Client: Which surface of the bacterial toxin MazF does this antibody Fv cover?

Consultant: A patch of strands and loops, where exposed nonpolar side chains lie among lysines. Every structure and binding verdict here comes from computation rather than experiment.

Client: Here is the target: MKRGEIRTLQADGYASKPRPLVIVQSDAVDRFDSVITCLLTSYDSSDIDTRVRLEPSPENGLNKVSYVMTDKIVTVDRKLLGYQVGVVDDAAMANIGRQLMRVLGLL

And the starting antibody: VH: QVQLVQSGAEVKKPGASVKVSCKGSGYIFKHGTMHWVRQAPGQRLEWIGEIILEKRTPKYNQKFKGRVTLTVDISASTAYMELSSLRSEDTAVYYCARDDGLDWDVSGAVIWGQGTLVTVSS VL: DVVMTQSPLSLPVTPGEPASISCRSSQSLYNEDGPIDLNWYLQKPGQSPQLLIYGASDRFSGVPDRFSGSGSGTDFTLKISRVEAEDVGVYYCMQGGGSTVTFGQGTKVEIK

Structure prediction before any mutation:
């Protein structure tokens, strides 16, 4: 599991299907059974400037426009992660990093 | 072209077990959740449980308390529902249903199998 | 378990007229960050259920625009702006946001 991977979350409370997330934890931080992630939604979040818009592509494996919710930072046990959907491109990951800093008050 | 094809109708005696199969095609089968739903004659739809296909993690409606087992054979693209200790009240059409595997915002039972009639008679 | 209550349970309609079906949940289905896990299905006579509306208000692909969903919290509505003969069958609401999935009792829509 590497930073920028889109994977599914398979946890209690999701009755219909696993939810997508983006791994945002640095690859240098790999000693834990958990990983830090941001949830994805395709629910229109165009009015929320800290949510990063992703266009669907073969590389990211998304079927429709989606938003990385930097306001939904979730630490997940690695065993609850499912299949890899795809990978977020470097430009979008840089933007996600900037928005995480805004959300966390680091800017 | 996503399709779910279920095994044929079954007639069982009380106390027996039944195992219904649900074969998927037209997508990456293991990506998603398979639901099982039944409908007794003239009654509402009733959720039996679900299985997260890749992890093979089942979740069950408590009503079926230890009588139902959900499994999957990923290499055969086939999910199974086994219901044991059958009673006449278990006479119903049993459906498999899943997400479409394409759109994460469309949750729940999108693609439905044709149904399998299970008749439990003494 | 979340109990889903539909009304009416039987709805005779005249073709061309509007129809409205109510669904009430015993617990709020509010979801801050995603679609409300509230779906509407039509089961035509002799067929498997088919999805009409997901996320309380979003029309599934291929569903005619005469079908619309609305509502939030505990109160949800399916509307048919002009009922057609092919719309007969039993309509179900379904919630999937909790630990279990539950369906309403069904509303039988038929031509009078």
């Amino acid at each position: 599991m590497k930073r920028g991977e889109i994977r599914t979350l398979q946890a209690d409370g999701y009755a219909s299907k696993p939810r997508p997330l983006v791994i945002v934890q640095s690859d240098a931080v790999d000693r834990f059974d958990s990983v830090i992630t941001c949830l994805l939604t395709s629910y229109d979040s165009s009015d929320i400037d800290t949510r990063v818009r992703l266009e669907p592509s073969p590389e990211n494996g998304l079927n429709k426009v989606s938003y990385v919710m930097t306001d939904k930072i979730v630490t997940v046990d690695r065993k609850l992660l499912g299949y890899q959907v795809g990978v977020v491109d470097d430009a979008a990951m840089a933007n996600i990093g900037r928005q995480l800093m805004r959300v966390l008050g680091l800017l | 072209q996503v399709q779910l094809v279920q095994s044929g109708a079954e007639v069982k005696k009380p106390g027996a077990s039944v195992k219904v199969s649900c074969k998927g095609s037209g997508y990456i089968f293991k990506h998603g959740t398979m639901h099982w739903v039944r409908q007794a004659p003239g009654q509402r739809l009733e959720w039996i449980g679900e299985i997260i296909l890749e992890k093979r993690t089942p979740k069950y409606n408590q009503k079926f308390k230890g009588r139902v087992t959900l499994t999957v054979d990923i290499s055969a693209s086939t999910a199974y529902m086994e219901l044991s200790s059958l009673r006449s009240e278990d006479t119903a059409v049993y459906y498999c249903a899943r997400d479409d595997g394409l759109d994460w915002d469309v949750s729940g039972a999108v693609i439905w199998g044709q149904g399998t009639l299970v008749t439990v008679s003494s | 378990d979340v109990v889903m209550t539909q009304s009416p349970l039987s709805l005779p309609v005249t073709p061309g007229e509007p129809a409205s079906i109510s669904c009430r949940s015993s617990q709020s289905l509010y979801n801050e960050d995603g679609p409300i896990d509230l779906n509407w299905y039509l089961q035509k006579p002799g067929q498997s259920p088919q999805l009409l509306i997901y996320g309380a208000s979003d029309r599934f692909s291929g569903v005619p625009d005469r079908f619309s969903g609305s509502g939030s919290g505990t109160d949800f509505t399916l509307k048919i702006s002009r009922v057609e003969a092919e719309d007969v069958g039993v309509y179900y609401c379904m919630q999937g946001g909790g630990s279990t999935v539950t369906f309403g009792q069904g509303t039988k829509v038929e031509i009078k």

How do they meet?

Consultant: Numbering is sequential along each chain; antibody residues are marked heavy or light, and the rest are MazF's. In CDR-H3, heavy W104 lies against K17, P20, L62 and V85, while heavy D105 pairs with K64. Each candidate builds on the reference, the best design so far, and is judged against it.

Client: What does heavy D99N+W104F do?

Consultant: Predicted affinity is about unchanged. Both original side chains touch K17. The mutations remove a charge and shrink a ring, but the candidate has no reliable placement to interpret.

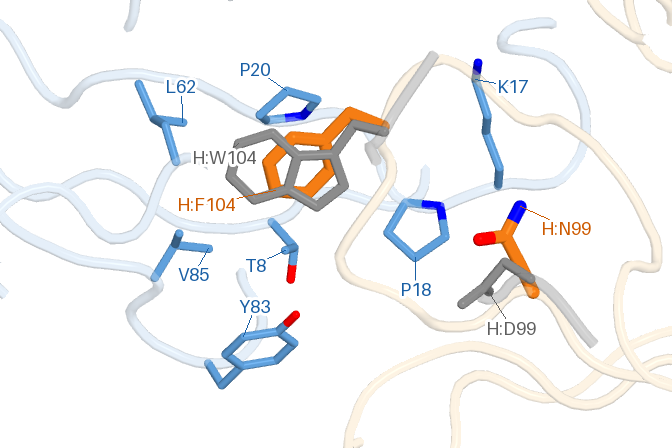
Heavy D99N+W104F near K17, P20 and V85, with old side chains gray, new ones orange and target residues blue. Only one of the repeated predictions is pictured each time, with dashes for its possible hydrogen bonds; the text counts only contacts that most of the models share.

Client: And heavy S107A?

Consultant: It performs much like the reference in silico. This CDR-H3 serine grazes S16, and alanine grazes K17 instead, so the hydroxyl seems dispensable.

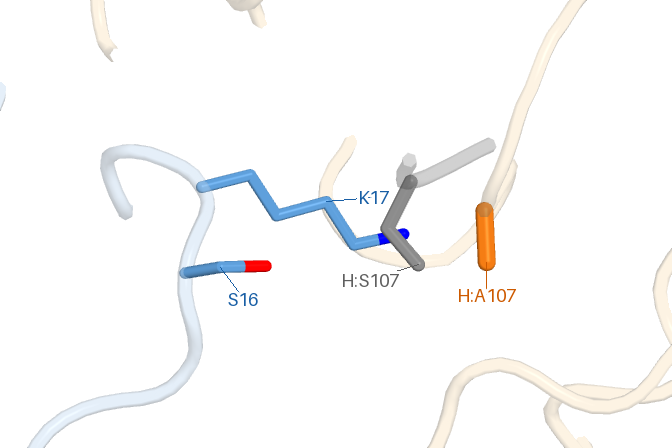
Heavy S107A beside S16 and K17.

Client: What about heavy D103S?

Consultant: The predicted effect is negative. The aspartate rests against K64 and hydrogen-bonds to K17 through its backbone. Losing an acid between lysines may be the cost, though serine's position is too uncertain to tell.

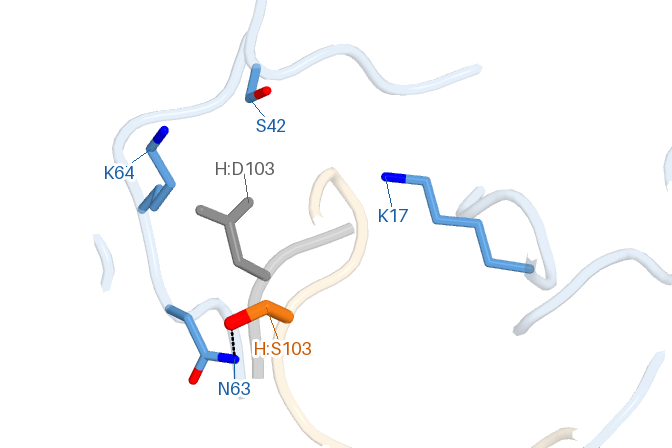
Heavy D103S with K17, S42, N63 and K64.

Client: How does heavy G101P+W104F fare?

Consultant: It is a better predicted binder and becomes the reference. Proline brushes K17, where glycine has no steady contact. Phenylalanine keeps P20 and V85, trading K17 and L62 for T8. Meanwhile K17 gains a salt bridge from heavy D99 and a backbone hydrogen bond from heavy D100. Proline may stiffen the loop favorably, but neither mutation is tested alone.

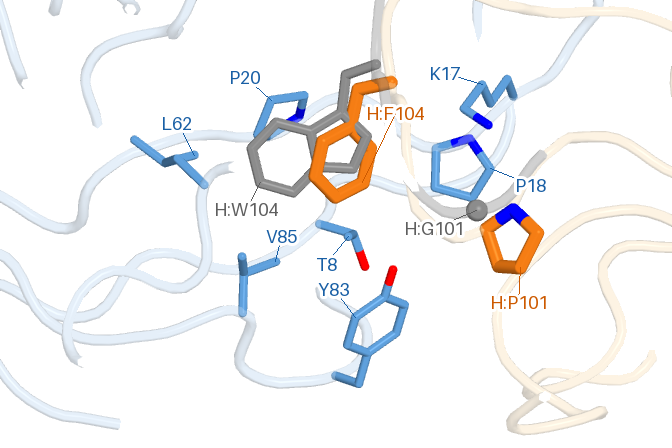
Heavy G101P+W104F among T8, K17, P20 and V85.

Client: What comes of heavy T33Y+K55F?

Consultant: No real change in predicted affinity. The CDR-H1 threonine and CDR-H2 lysine hydrogen-bond to the backbones of S16 and L81, respectively. In their place, tyrosine meets K17 and P18, and phenylalanine meets Q10 and G82. Heavy D100 loses its bond to K17, so gains and losses may cancel.

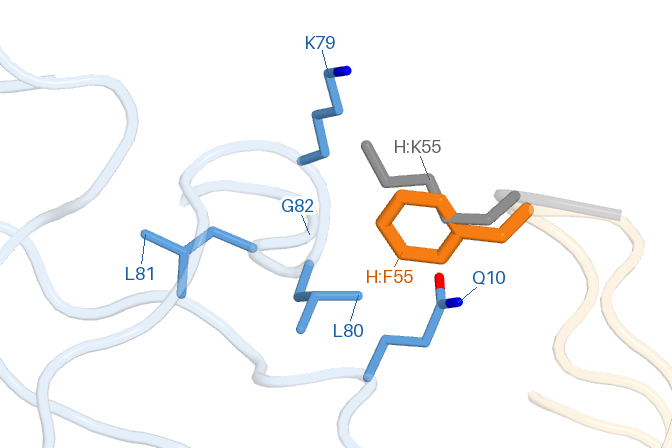
Heavy K55F near Q10, L81 and G82.

Client: And heavy S107N + light D33K?

Consultant: That candidate underperforms in silico. In the reference, heavy S107 touches K17, while light D33, in CDR-L1, contacts T41 and M69 and forms a salt bridge with K72. Lysine could be repelled there, but without a dependable model the blame cannot be assigned to either mutation.

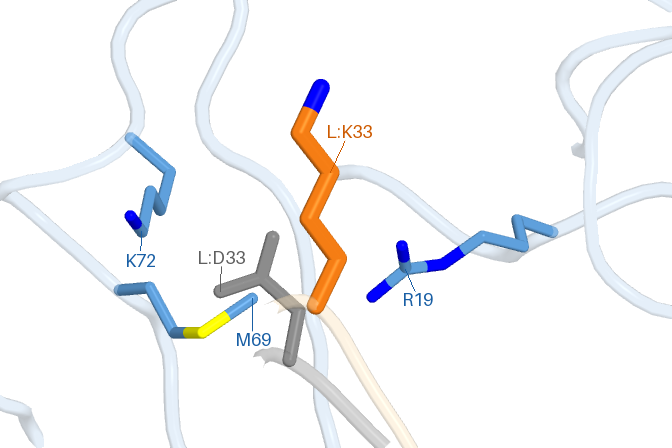
Light D33K laid onto the reference pose, with R19, M69 and K72.

Client: What about heavy T33Y alone?

Consultant: Predicted affinity is lower. The hydrogen bond to the S16 backbone gives way to packing against P18, and the antibody shifts, losing bonds from heavy E54 to Y83 and heavy D100 to K17. The ring may be too bulky here. This also suggests that heavy K55F compensates for it when they are paired.

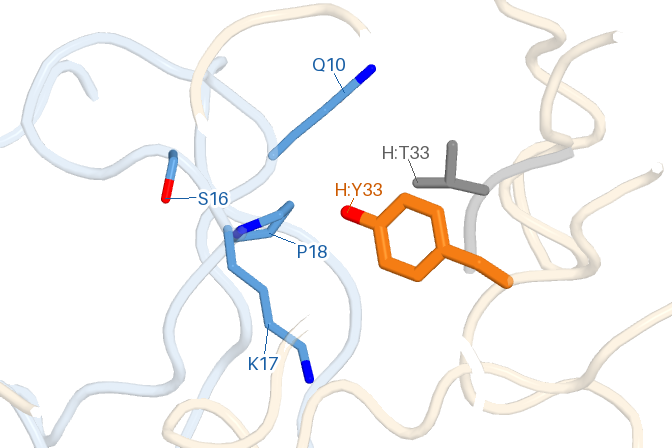
Heavy T33Y beside Q10, S16, K17 and P18.

Client: How does heavy D99N+D100Y do?

Consultant: It is a poorer predicted binder. Both aspartates engage K17, by salt bridge and backbone bond respectively. In the shifted complex, asparagine only skims P18, tyrosine finds no stable partner, and heavy D103 loses its bond to K17. A loosened hold on that lysine is a plausible cause.

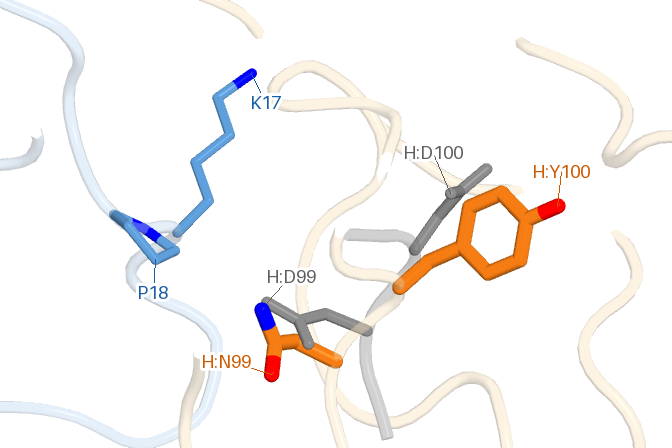
Heavy D99N+D100Y with K17 and P18.

Client: And heavy D99N+S107I?

Consultant: The predicted effect is neutral. Asparagine again gives up the salt bridge, and heavy D100 and heavy D103 lose their bonds to K17. However, isoleucine keeps serine's contact with that lysine, and light D37 now pairs with it, perhaps standing in for the missing acid.

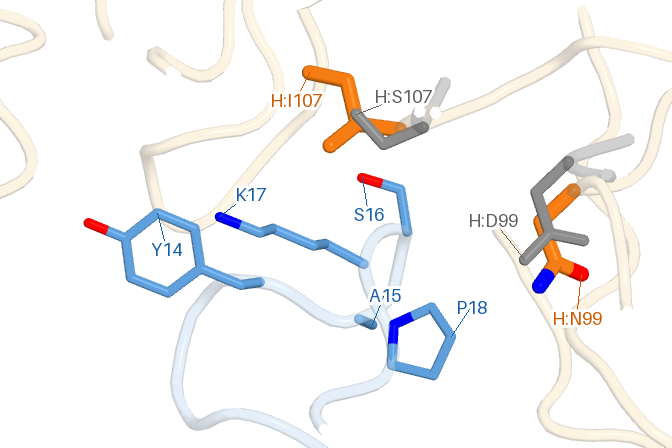
Heavy D99N+S107I near S16, K17 and P18.

Client: What happens with heavy D99W+F104M?

Consultant: It roughly ties the reference in silico. Tryptophan lies against K17 and P18 but cannot form the salt bridge. As the antibody moves, flexible methionine keeps P20 and exchanges T8 and V85 for L40, T41 and S42. New packing may offset the lost charge pair.

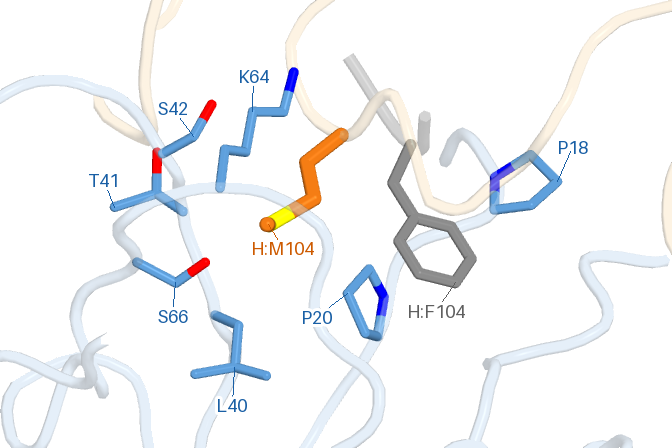
Heavy F104M among P20, L40, T41 and S42.

Client: And heavy I52F+D99S?

Consultant: Predicted affinity stays about level. Phenylalanine in CDR-H2 touches Q10, as isoleucine does, while serine lets go of K17. The complex rearranges, bringing heavy P101 onto T8 and heavy L102 onto V85, which may make up the difference.

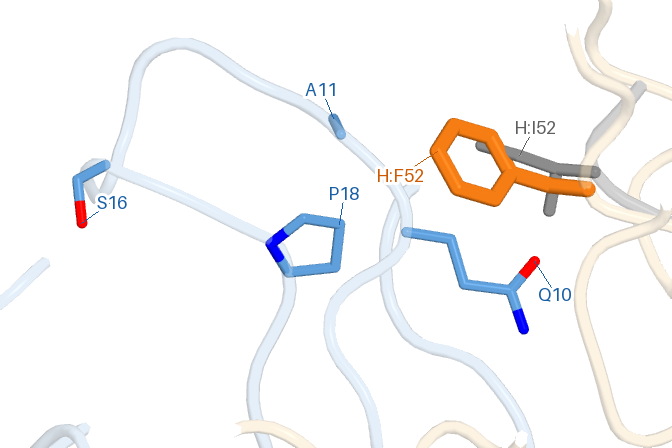
Heavy I52F beside Q10, S16 and P18.

Client: What does heavy K55F + light V101I do?

Consultant: It outperforms the reference by a wide margin in silico and replaces it. Lysine's hydrogen bond to the L81 backbone yields to a ring lying across Q10, L80, L81 and G82. In CDR-L3, isoleucine just reaches A15, where valine has no lasting contact. The broader packing and the earlier pairing with heavy T33Y point to phenylalanine, although this candidate does not separate the mutations.

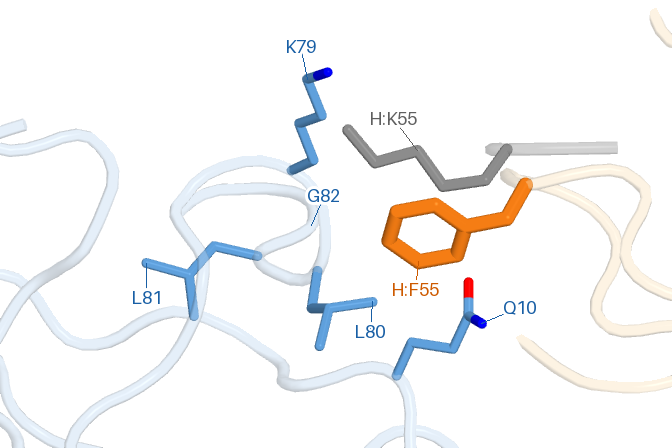
Heavy K55F with Q10, L80, L81 and G82.

Client: How about light P35M?

Consultant: Predicted affinity is higher, so this becomes the reference. The CDR-L1 proline hardly reaches Y14, whereas the longer methionine settles against Y43, an aromatic partner that suits its sulfur-bearing side chain. The antibody also shifts: heavy P101 gains T8, P18 and Y83, while heavy T33 and heavy E50 release S16. The benefit may come partly from that repositioning.

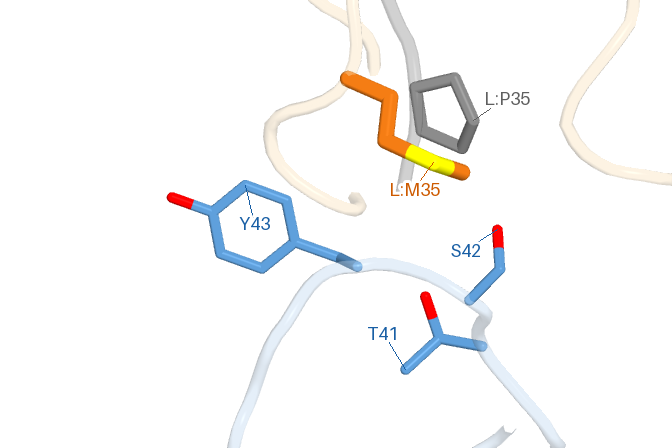
Light P35M near T41, S42 and Y43.

Client: And heavy L102Y + light N31E?

Consultant: The predicted effect is strongly negative. Leucine sits against V85; tyrosine moves to Y83 and bonds to N63 through its backbone. Light position 31 has no steady target contact either way. In the altered pose, heavy E54 stops packing against G82 and Y83, and heavy D99 loses its salt bridge to K17. Those losses may outweigh new polar contacts at K64 and S42, but either mutation could be responsible.

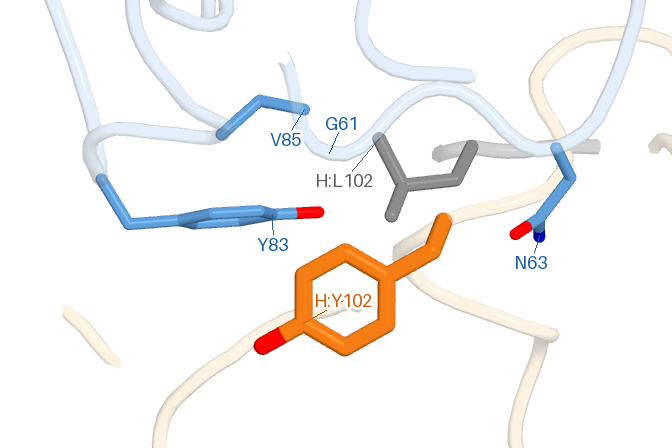
Heavy L102Y with N63, Y83 and V85.

Client: Which design is best overall?

Consultant: The one carrying heavy K55F+G101P+W104F and light P35M+V101I. It is a far better predicted binder than the start, with moderate confidence in its modelled interface.

Its sequence is: VH: QVQLVQSGAEVKKPGASVKVSCKGSGYIFKHGTMHWVRQAPGQRLEWIGEIILEFRTPKYNQKFKGRVTLTVDISASTAYMELSSLRSEDTAVYYCARDDPLDFDVSGAVIWGQGTLVTVSS VL: DVVMTQSPLSLPVTPGEPASISCRSSQSLYNEDGMIDLNWYLQKPGQSPQLLIYGASDRFSGVPDRFSGSGSGTDFTLKISRVEAEDVGVYYCMQGGGSTITFGQGTKVEIK

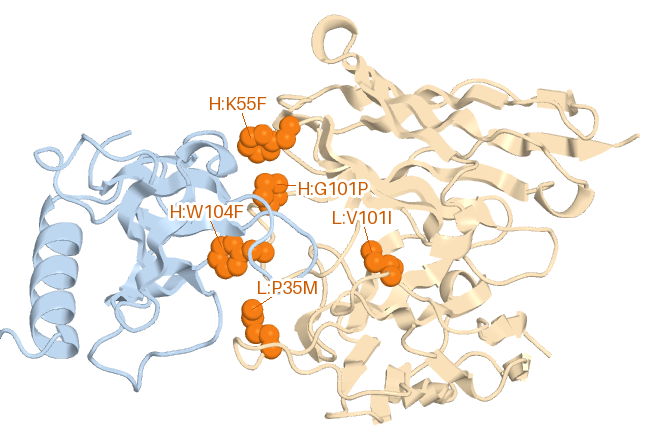
The whole final complex, with MazF pale blue, the antibody pale orange and side chains that differ from the start as orange spheres.

Client: So what does this target want from a binder?

Consultant: The predictions favor nonpolar packing flanked by acids. In CDR-H3, that means proline at heavy 101 against T8, P18 and Y83, leucine at heavy 102 on V85, and phenylalanine at heavy 104 against P20, T41 and S42. Beyond that loop, they favor an aromatic ring at heavy 55 by Q10 and G82, and methionine at light 35 on Y43.

Acids suit the basic residues: heavy D99 pairs with K17, heavy D105 with K64 and light D33 with R19, while the backbones of heavy D100, heavy D103 and heavy V106 hold K17. Heavy D99 appears replaceable in some combinations.

The predictions argue against tyrosine at heavy 33 and serine at heavy 103. They also disfavor, as pairs, heavy D99N+D100Y, heavy S107N + light D33K and especially heavy L102Y + light N31E.